# Shaping a nanobody against an Actinomycetes toxin

We began with a 114-residue nanobody set against a toxin from Actinomycetes.

Target: MAIEYTESAAKHGLTQPEATHVMLNYRWKVEKFGEPRLPGLPAPDLYIGASPSGQMLEVMSYRQEPRDLVIFHVMPLRTKIRNQALDELERRSNQQ

Starting nanobody: QVQLQESGGGLVQAGGSLRLSCAASGSTLKNAIWGWYRQAPGKQREFVAISMARSIRYAGSVKGRFTISRDNAKNTVYLQMNSLEPEDTAVYYCNVLHHPDGYWGQGTQVTVSA

Predicted complex (target, then binder):
């Protein structure tokens, strides 16, 4: 698996190891979170969890066949994003 | 702050070729997601091609005819357009994904005559 950590992901001063820690130890994960950013892009996957220092982060990535993972967004968790993620997870649970 | 400049547009007869360039200034975009989009008069902007890490995606209507590539040393992305058709006539825009909004160029006109 090739993992890319974009300049966009790095802009808030958070590192790839912090982002990958959250992705491996997430509290919440929402695949295909929201609408695609632009036509032609997949919907991103969202991970929410604590960094190694205990700070709650939101991490967004694209997964591309067969082996690409691109982390394009990492920042401290915003209340809006947490609420959207929890609402979506509840919605998906009710549709099974 | 990143600024994008497209070039290489013009008038070409059907069956012809053009190469578009998009140069970025203001920052090095080594690990960036680059894209090409186009907009014909009266239509919504549509996806043409995206270069993401090692993955490349094309719109179905251009696959096999168009090729996206990039030169990280020159901070530039290219779109090679072959076998052009009148339906390819549009303003072509390059884009770099920079969450949440991204950076866009001003666009370059491509006109394909029958």
């Amino acid at each position: 698996m090739a993992i890319e950590y974009t300049e966009s992901a790095a802009k808030h001063g958070l590192t790839q190891p912090e982002a990958t820690h959250v992705m491996l130890n997430y509290r919440w994960k929402v695949e295909k979170f929201g609408e695609p950013r632009l036509p032609g892009l997949p919907a991103p996957d969202l991970y929410i969890g604590a960094s190694p220092s205990g700070q709650m982060l939101e991490v967004m990535s694209y997964r591309q066949e067969p082996r690409d993972l691109v982390i394009f967004h990492v920042m401290p968790l915003r209340t809006k994003i947490r609420n959207q993620a929890l609402d979506e997870l509840e919605r998906r649970s009710n549709q099974q | 702050q990143v600024q994008l400049q497209e070039s290489g547009g013009g008038l070409v007869q059907a069956g012809g070729s053009l190469r578009l360039s998009c140069a970025a200034s203001g920052s090095t975009l080594k690990n960036a997601i680059w894209g090409w989009y186009r907009q014909a008069p009266g239509k919504q902007r549509e996806f043409v091609a995206i270069s993401m890490a090692r993955s490349i995606r094309y719109a179905g209507s251009v696959k096999g005819r168009f090729t996206i590539s990039r030169d990280n040393a020159k901070n530039t992305v290219y779109l090679q357009m072959n076998s052009l058709e009148p339906e390819d006539t549009a303003v072509y825009y390059c884009n770099v994904l920079h969450h949440p909004d991204g950076y866009w160029g001003q666009g370059t006109q491509v006109t394909v005559s029958a």

Numbering runs sequentially along each chain, without an antibody scheme. All structures here were modeled, so take every effect on binding as a prediction.

CDR1 lay against the target's Thr6, Tyr62 and Val70, while CDR2 reached its Gly40, Leu41, Gln64 and Asp68. CDR3 met the target's Ser8, Lys11, Arg37, Phe72 and His73, and framework aromatics covered its loop from Leu38 to Gly40.

## 1. Ala53Gly

Ala53Gly gave what was predicted to be a far better binder than the start. Alanine had rested on the target's Glu4, which glycine only grazed, but the binder's Lys30 gained a backbone hydrogen bond with the target's Glu7. Perhaps removing the methyl group let the loops settle. We kept it.

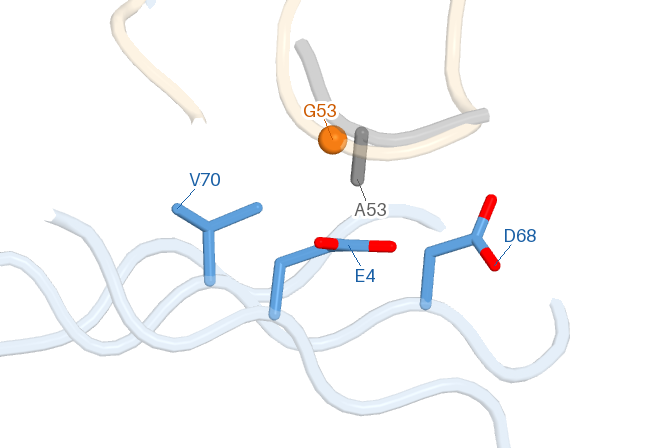
Ala53Gly near the target's Glu4, Asp68 and Val70, with the old side chain gray, the new orange and target residues blue. Dashes in these pictures mark polar contacts in a single prediction; some don't hold up in repeat predictions, and the text doesn't count them.

## 2. Leu97Gly

The Leu97Gly change seemed to hurt badly in the model. Leucine had leaned on the target's Arg37 and Leu38; glycine held nothing steadily, and hydrogen bonds to the target's Glu7 and Lys11 disappeared too. The side chain may have braced CDR3.

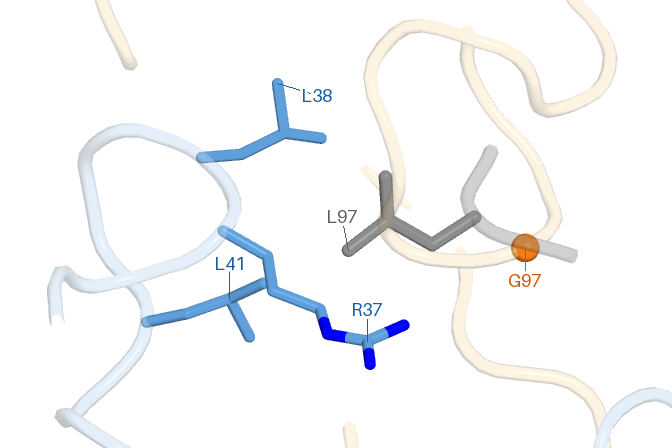
Leu97Gly with the target's Arg37, Leu38 and Leu41.

## 3. Arg57Ser

Next to the best design so far, Arg57Ser was predicted to bind much worse. Arginine had hydrogen-bonded to the target's Gly40 backbone and touched its Gln64. Serine was presumably too short, though the variant could not be placed reliably, leaving its contacts uncertain.

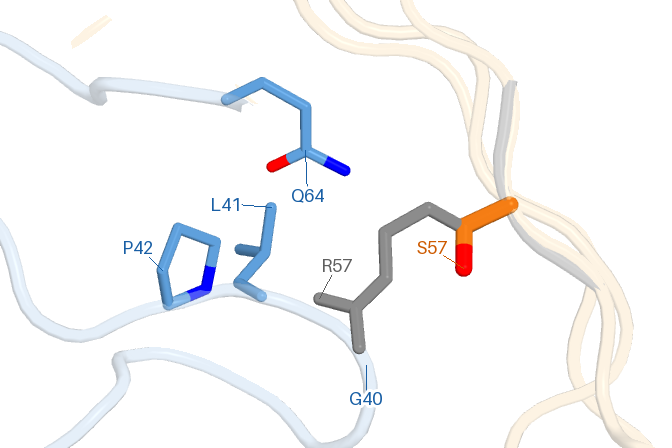
Arg57Ser, laid onto the earlier design's pose, with the target's Gly40, Leu41, Pro42 and Gln64.

## 4. Lys30Arg and Gly102Ile

In simulations, Lys30Arg with Gly102Ile was predicted to bind more favorably. Position 30 traded its backbone bond with the target's Glu7 for a salt bridge. Isoleucine packed against the target's Arg37 and Leu38, where glycine had offered almost nothing. Either could explain the gain, and both were carried forward.

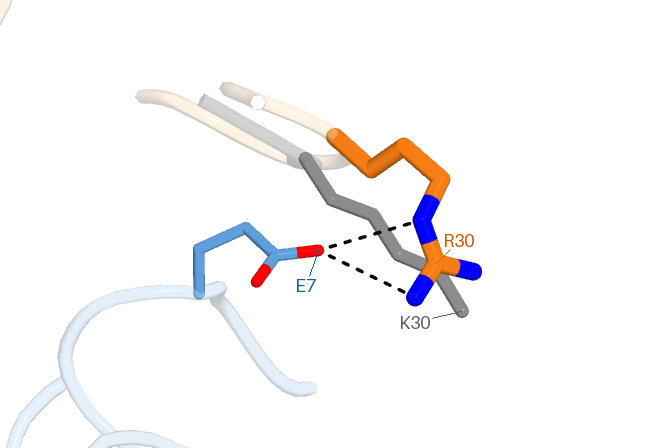
Lys30Arg with the target's Glu7.

## 5. Ser55Thr

Under Ser55Thr, predicted binding was essentially unaffected. Threonine kept serine's hydrogen bonds to the target's Asp68 and its contact with Gln64, losing an apparently dispensable bond to the Glu65 backbone. Serine stayed.

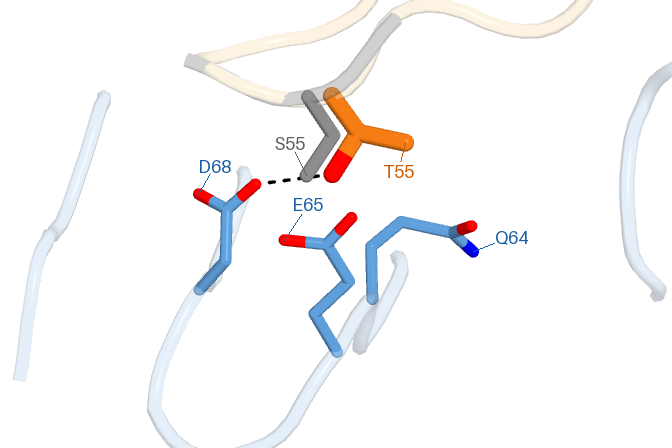
Ser55Thr with the target's Gln64, Glu65 and Asp68.

## 6. Arg30Asn

Relative to the best design so far, Arg30Asn was expected to bind about the same. The salt bridge to the target's Glu7 gave way to backbone hydrogen bonds from the binder's positions 30 and 31, suggesting that positive charge was optional here. Arginine remained.

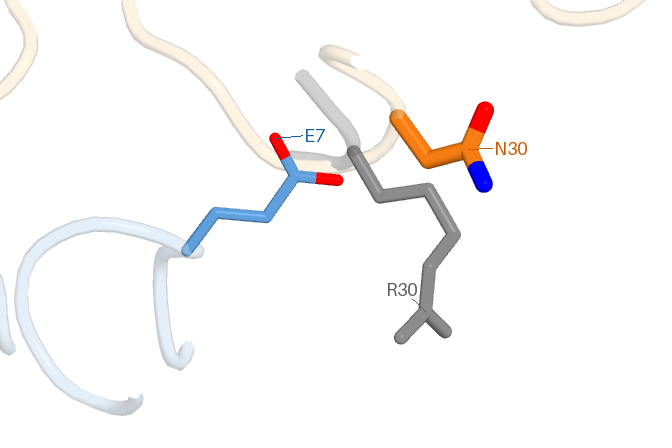
Arg30Asn with the target's Glu7.

## 7. Leu29Ile and Met52Ile

Leu29Ile with Met52Ile was predicted to be on par with the best design so far. Position 29 had little target contact either way. Ile52 covered the same target residues as methionine (Pro42, Tyr62, Gln64 and Val70) and added Leu41, while a few contacts elsewhere faded. Neither mutation was adopted here.

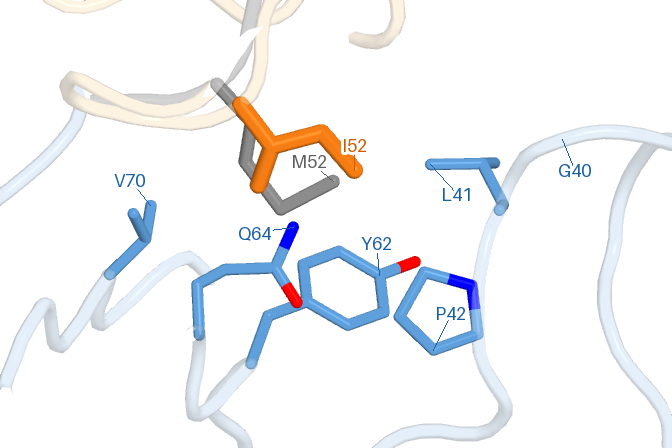
Met52Ile with the target's Gly40, Leu41, Pro42, Tyr62, Gln64 and Val70.

## 8. Thr28Leu, Ser55Leu and Arg57Lys

Together, Thr28Leu, Ser55Leu and Arg57Lys seemed to make no difference to computed binding. Leu28 drew back from the target's Glu7. Leu55 exchanged hydrogen bonds for packing on the target's Glu4, Gln64, Asp68 and Val70, perhaps an even trade. Lys57 still reached the target's Gly40 backbone. We kept the previous design.

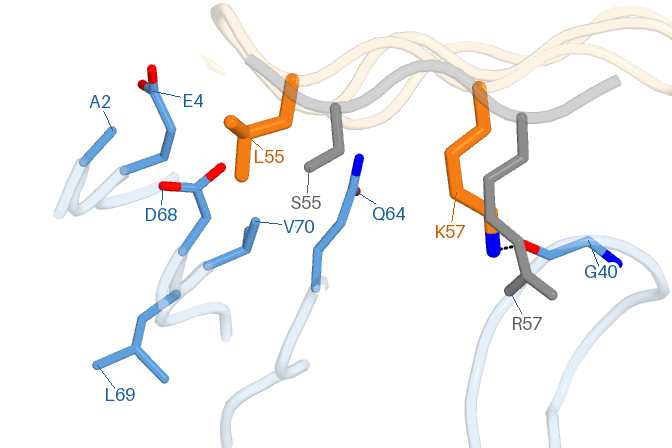
Ser55Leu and Arg57Lys with target residues including Glu4, Gly40, Gln64, Asp68 and Val70.

## 9. Ile50Val and His99Leu

The variant with Ile50Val and His99Leu was predicted to bind far worse. Valine still touched the target's Leu41. Leu99 retained the target's Lys11 and Phe72 but swapped His73 for Arg37, and CDR1 lost contacts with the target's Tyr5 and Glu7. Histidine's ring may suit the target's aromatic Phe72 and His73 better, though neither mutation was tested alone.

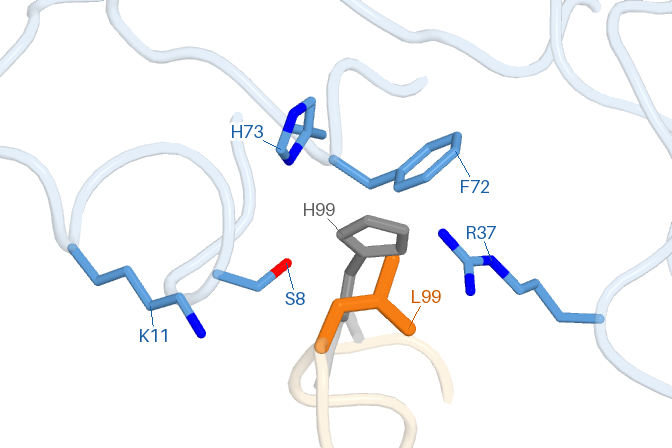
His99Leu with the target's Ser8, Lys11, Arg37, Phe72 and His73.

## 10. Ile50Phe, Arg54Lys and His99Thr

In the modeled complex, Ile50Phe, Arg54Lys and His99Thr together were predicted to bind much less favorably. Phe50 spread from the target's Leu41 onto Gly40 and Gln64, while Lys54 let go of its Ala2. Thr99 hydrogen-bonded to the target's Phe72 backbone but lost His73. As in step 9, positions 50 and 99 changed together, so their effects remained entangled.

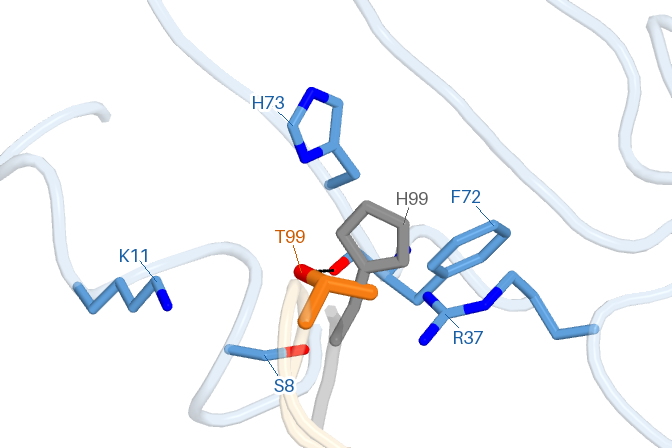
His99Thr with the target's Ser8, Lys11, Arg37, Phe72 and His73.

## 11. Ala32Glu, Met52Ile and Ser55Thr

Under Ala32Glu, Met52Ile and Ser55Thr, predicted binding was better. Alanine had made no lasting contact; glutamate lay against the target's Glu7 and Ser8, hydrogen-bonding to that serine's side chain and backbone. Ile52 sat on the target's Leu41, Pro42 and Tyr62, and Thr55 held its Asp68.

The latter two mutations had appeared in neutral steps, which points toward Glu32 without isolating it. All three were carried forward.

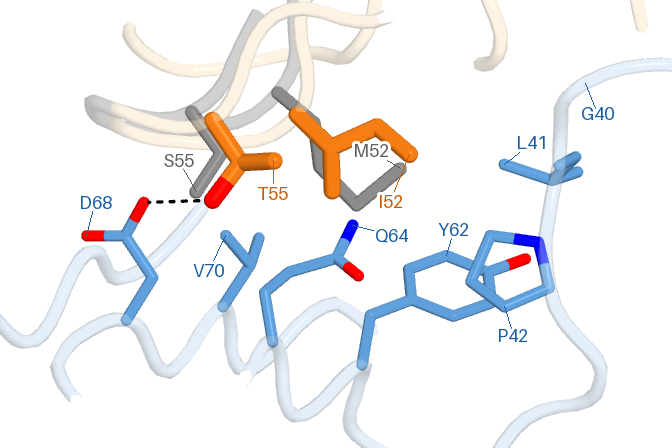
Met52Ile and Ser55Thr with target residues including Leu41, Pro42, Tyr62, Gln64 and Asp68.

## 12. Glu32Asp, His99Ser and Ile102Val

Relative to the new best design, Glu32Asp, His99Ser and Ile102Val together were expected to bind worse. Asp32 kept the target's Ser8 and added bonds to Thr6 and Glu7, while Ser99 gained bonds to its Arg37 and His73. However, Val102 lost the target's Arg37, and packing on its Gly40 and Leu41 thinned. The extra hydrogen bonds apparently did not compensate.

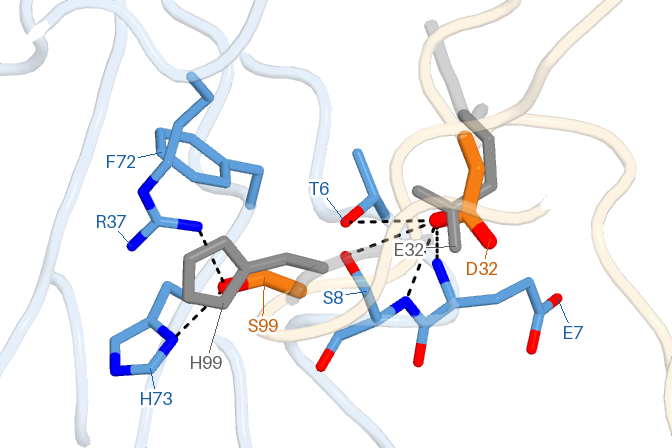
His99Ser and Glu32Asp with the target's Thr6, Glu7, Ser8, Arg37, Phe72 and His73.

## 13. Ile52Asn and His98Ser

Ile52Asn with His98Ser was predicted to be a poorer binder. Asparagine abandoned the target's Leu41, Pro42 and Tyr62 for a hydrogen bond to Gln64. Serine only brushed the target's Ser8, where histidine had covered both Glu7 and Ser8. Lost packing at either position could have been the cost.

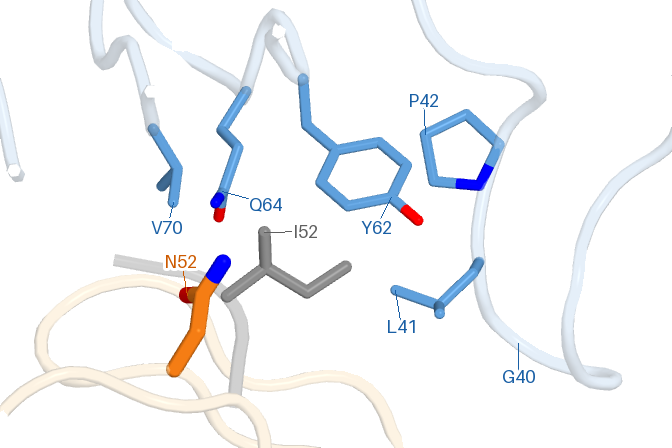
Ile52Asn with the target's Gly40, Leu41, Pro42, Tyr62, Gln64 and Val70.

## 14. Thr28Ile, Glu32Asp and His99Ser

Combining Thr28Ile, Glu32Asp and His99Ser seemed to hurt modeled binding. Isoleucine could not make threonine's hydrogen bond to the target's Glu7. Asp32 and Ser99 bonded as in step 12, and packing on the target's Gly40 and Leu41 thinned again. Ile102 was intact this time, casting suspicion on the shared pair.

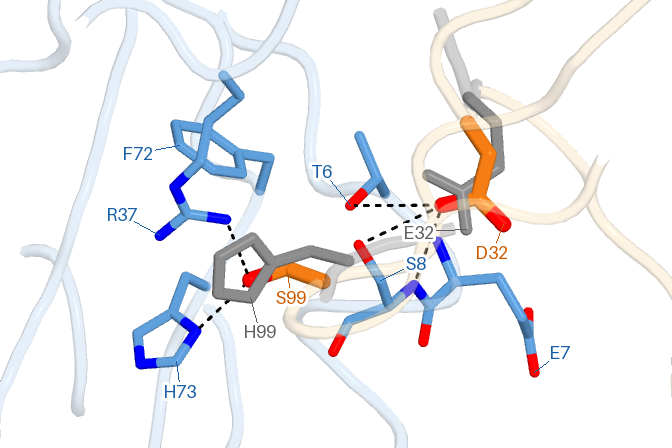
His99Ser and Glu32Asp with the target's Thr6, Glu7, Ser8, Arg37, Phe72 and His73.

## 15. Ile33Pro, Arg57Lys and Pro100Leu

The Ile33Pro, Arg57Lys and Pro100Leu variant was predicted to bind far worse. Pro33 surrendered most of isoleucine's contact with the target's Leu41 and Tyr62. Leu100 moved onto the target's Phe72 and His73, while the binder's His99 lost Phe72. Lys57 kept its bond to the target's Gly40, as in step 8, so moving prolines in and out of the loops seemed the likelier cause.

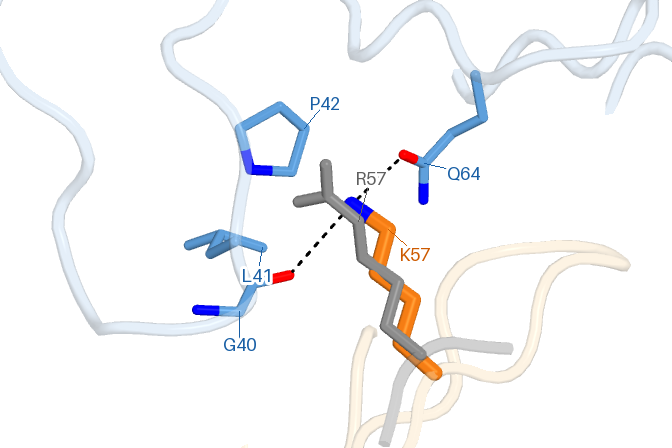
Arg57Lys with the target's Gly40, Leu41, Pro42 and Gln64.

## 16. Leu29Ser, Ile50Leu and Leu97Pro

In simulations, Leu29Ser with Ile50Leu and Leu97Pro was predicted to bind less favorably. Leu50 kept the target's Leu41 but lost Gly40. Positions 29 and 97 had touched the target only lightly, yet CDR1 lost backbone bonds and the binder's Glu32 came near the target's like-charged Glu4. The replaced leucines may have supported the loops.

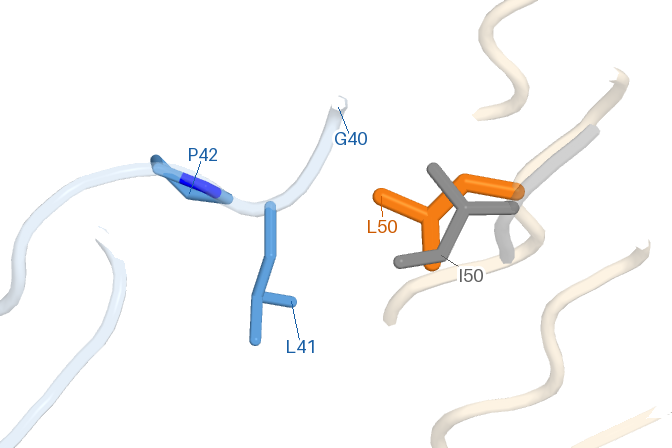
Ile50Leu with the target's Gly40, Leu41 and Pro42.

## 17. Arg30Trp and Glu32Arg

Under Arg30Trp and Glu32Arg, predicted binding was worse. Trp30 lost the backbone bond with the target's Glu7. Arg32 touched that glutamate without forming a salt bridge and gave up the bonds to the target's Ser8. Hydrogen-bond geometry may have mattered more here than opposite charge.

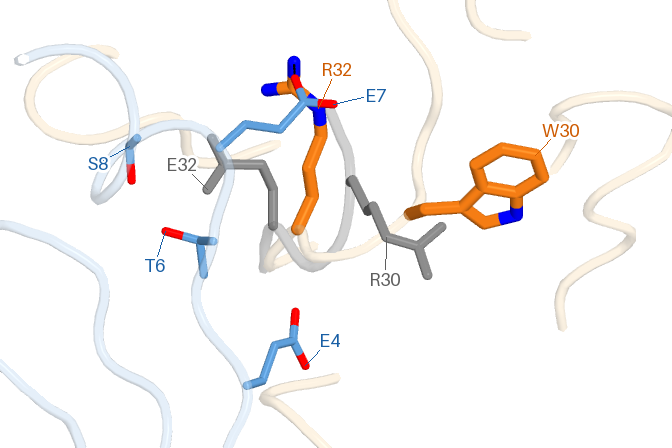
Glu32Arg and Arg30Trp with the target's Glu4, Thr6, Glu7 and Ser8.

## What the target wants

The best design overall came from step 11, carrying Lys30Arg, Ala32Glu, Met52Ile, Ala53Gly, Ser55Thr and Gly102Ile. It was predicted to bind far better than the start, with a confidently modeled interface.

Final nanobody: QVQLQESGGGLVQAGGSLRLSCAASGSTLRNEIWGWYRQAPGKQREFVAISIGRTIRYAGSVKGRFTISRDNAKNTVYLQMNSLEPEDTAVYYCNVLHHPDIYWGQGTQVTVSA

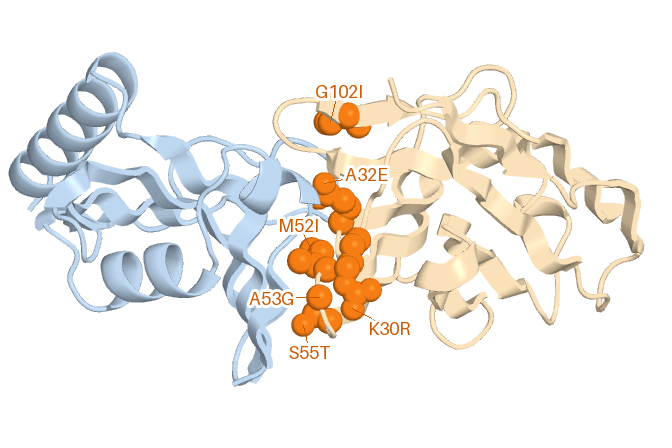
The final complex, with the target pale blue, the binder pale orange and side chains differing from the start as orange spheres.

The predictions favor glycine at binder position 53 and a CDR1 that hydrogen-bonds along the target's Tyr5 to Ser8, with glutamate at 32 and arginine or asparagine at 30. They favor hydrophobic side chains at 33, 50 and 52 around the target's Leu41 and Tyr62, and isoleucine at 102 against its Arg37 and Leu38, beside the untested framework aromatics. Position 57 appears to need a long donor for the target's Gly40 backbone, while 55 tolerates polar or hydrophobic residues.

They argue against stripping the side chain from Leu97 or shortening Arg57 to serine. With less certainty, because these mutations came in groups, they also favor keeping His99 against the target's Phe72 and His73, and avoiding new loop prolines or small polar residues in place of close packing.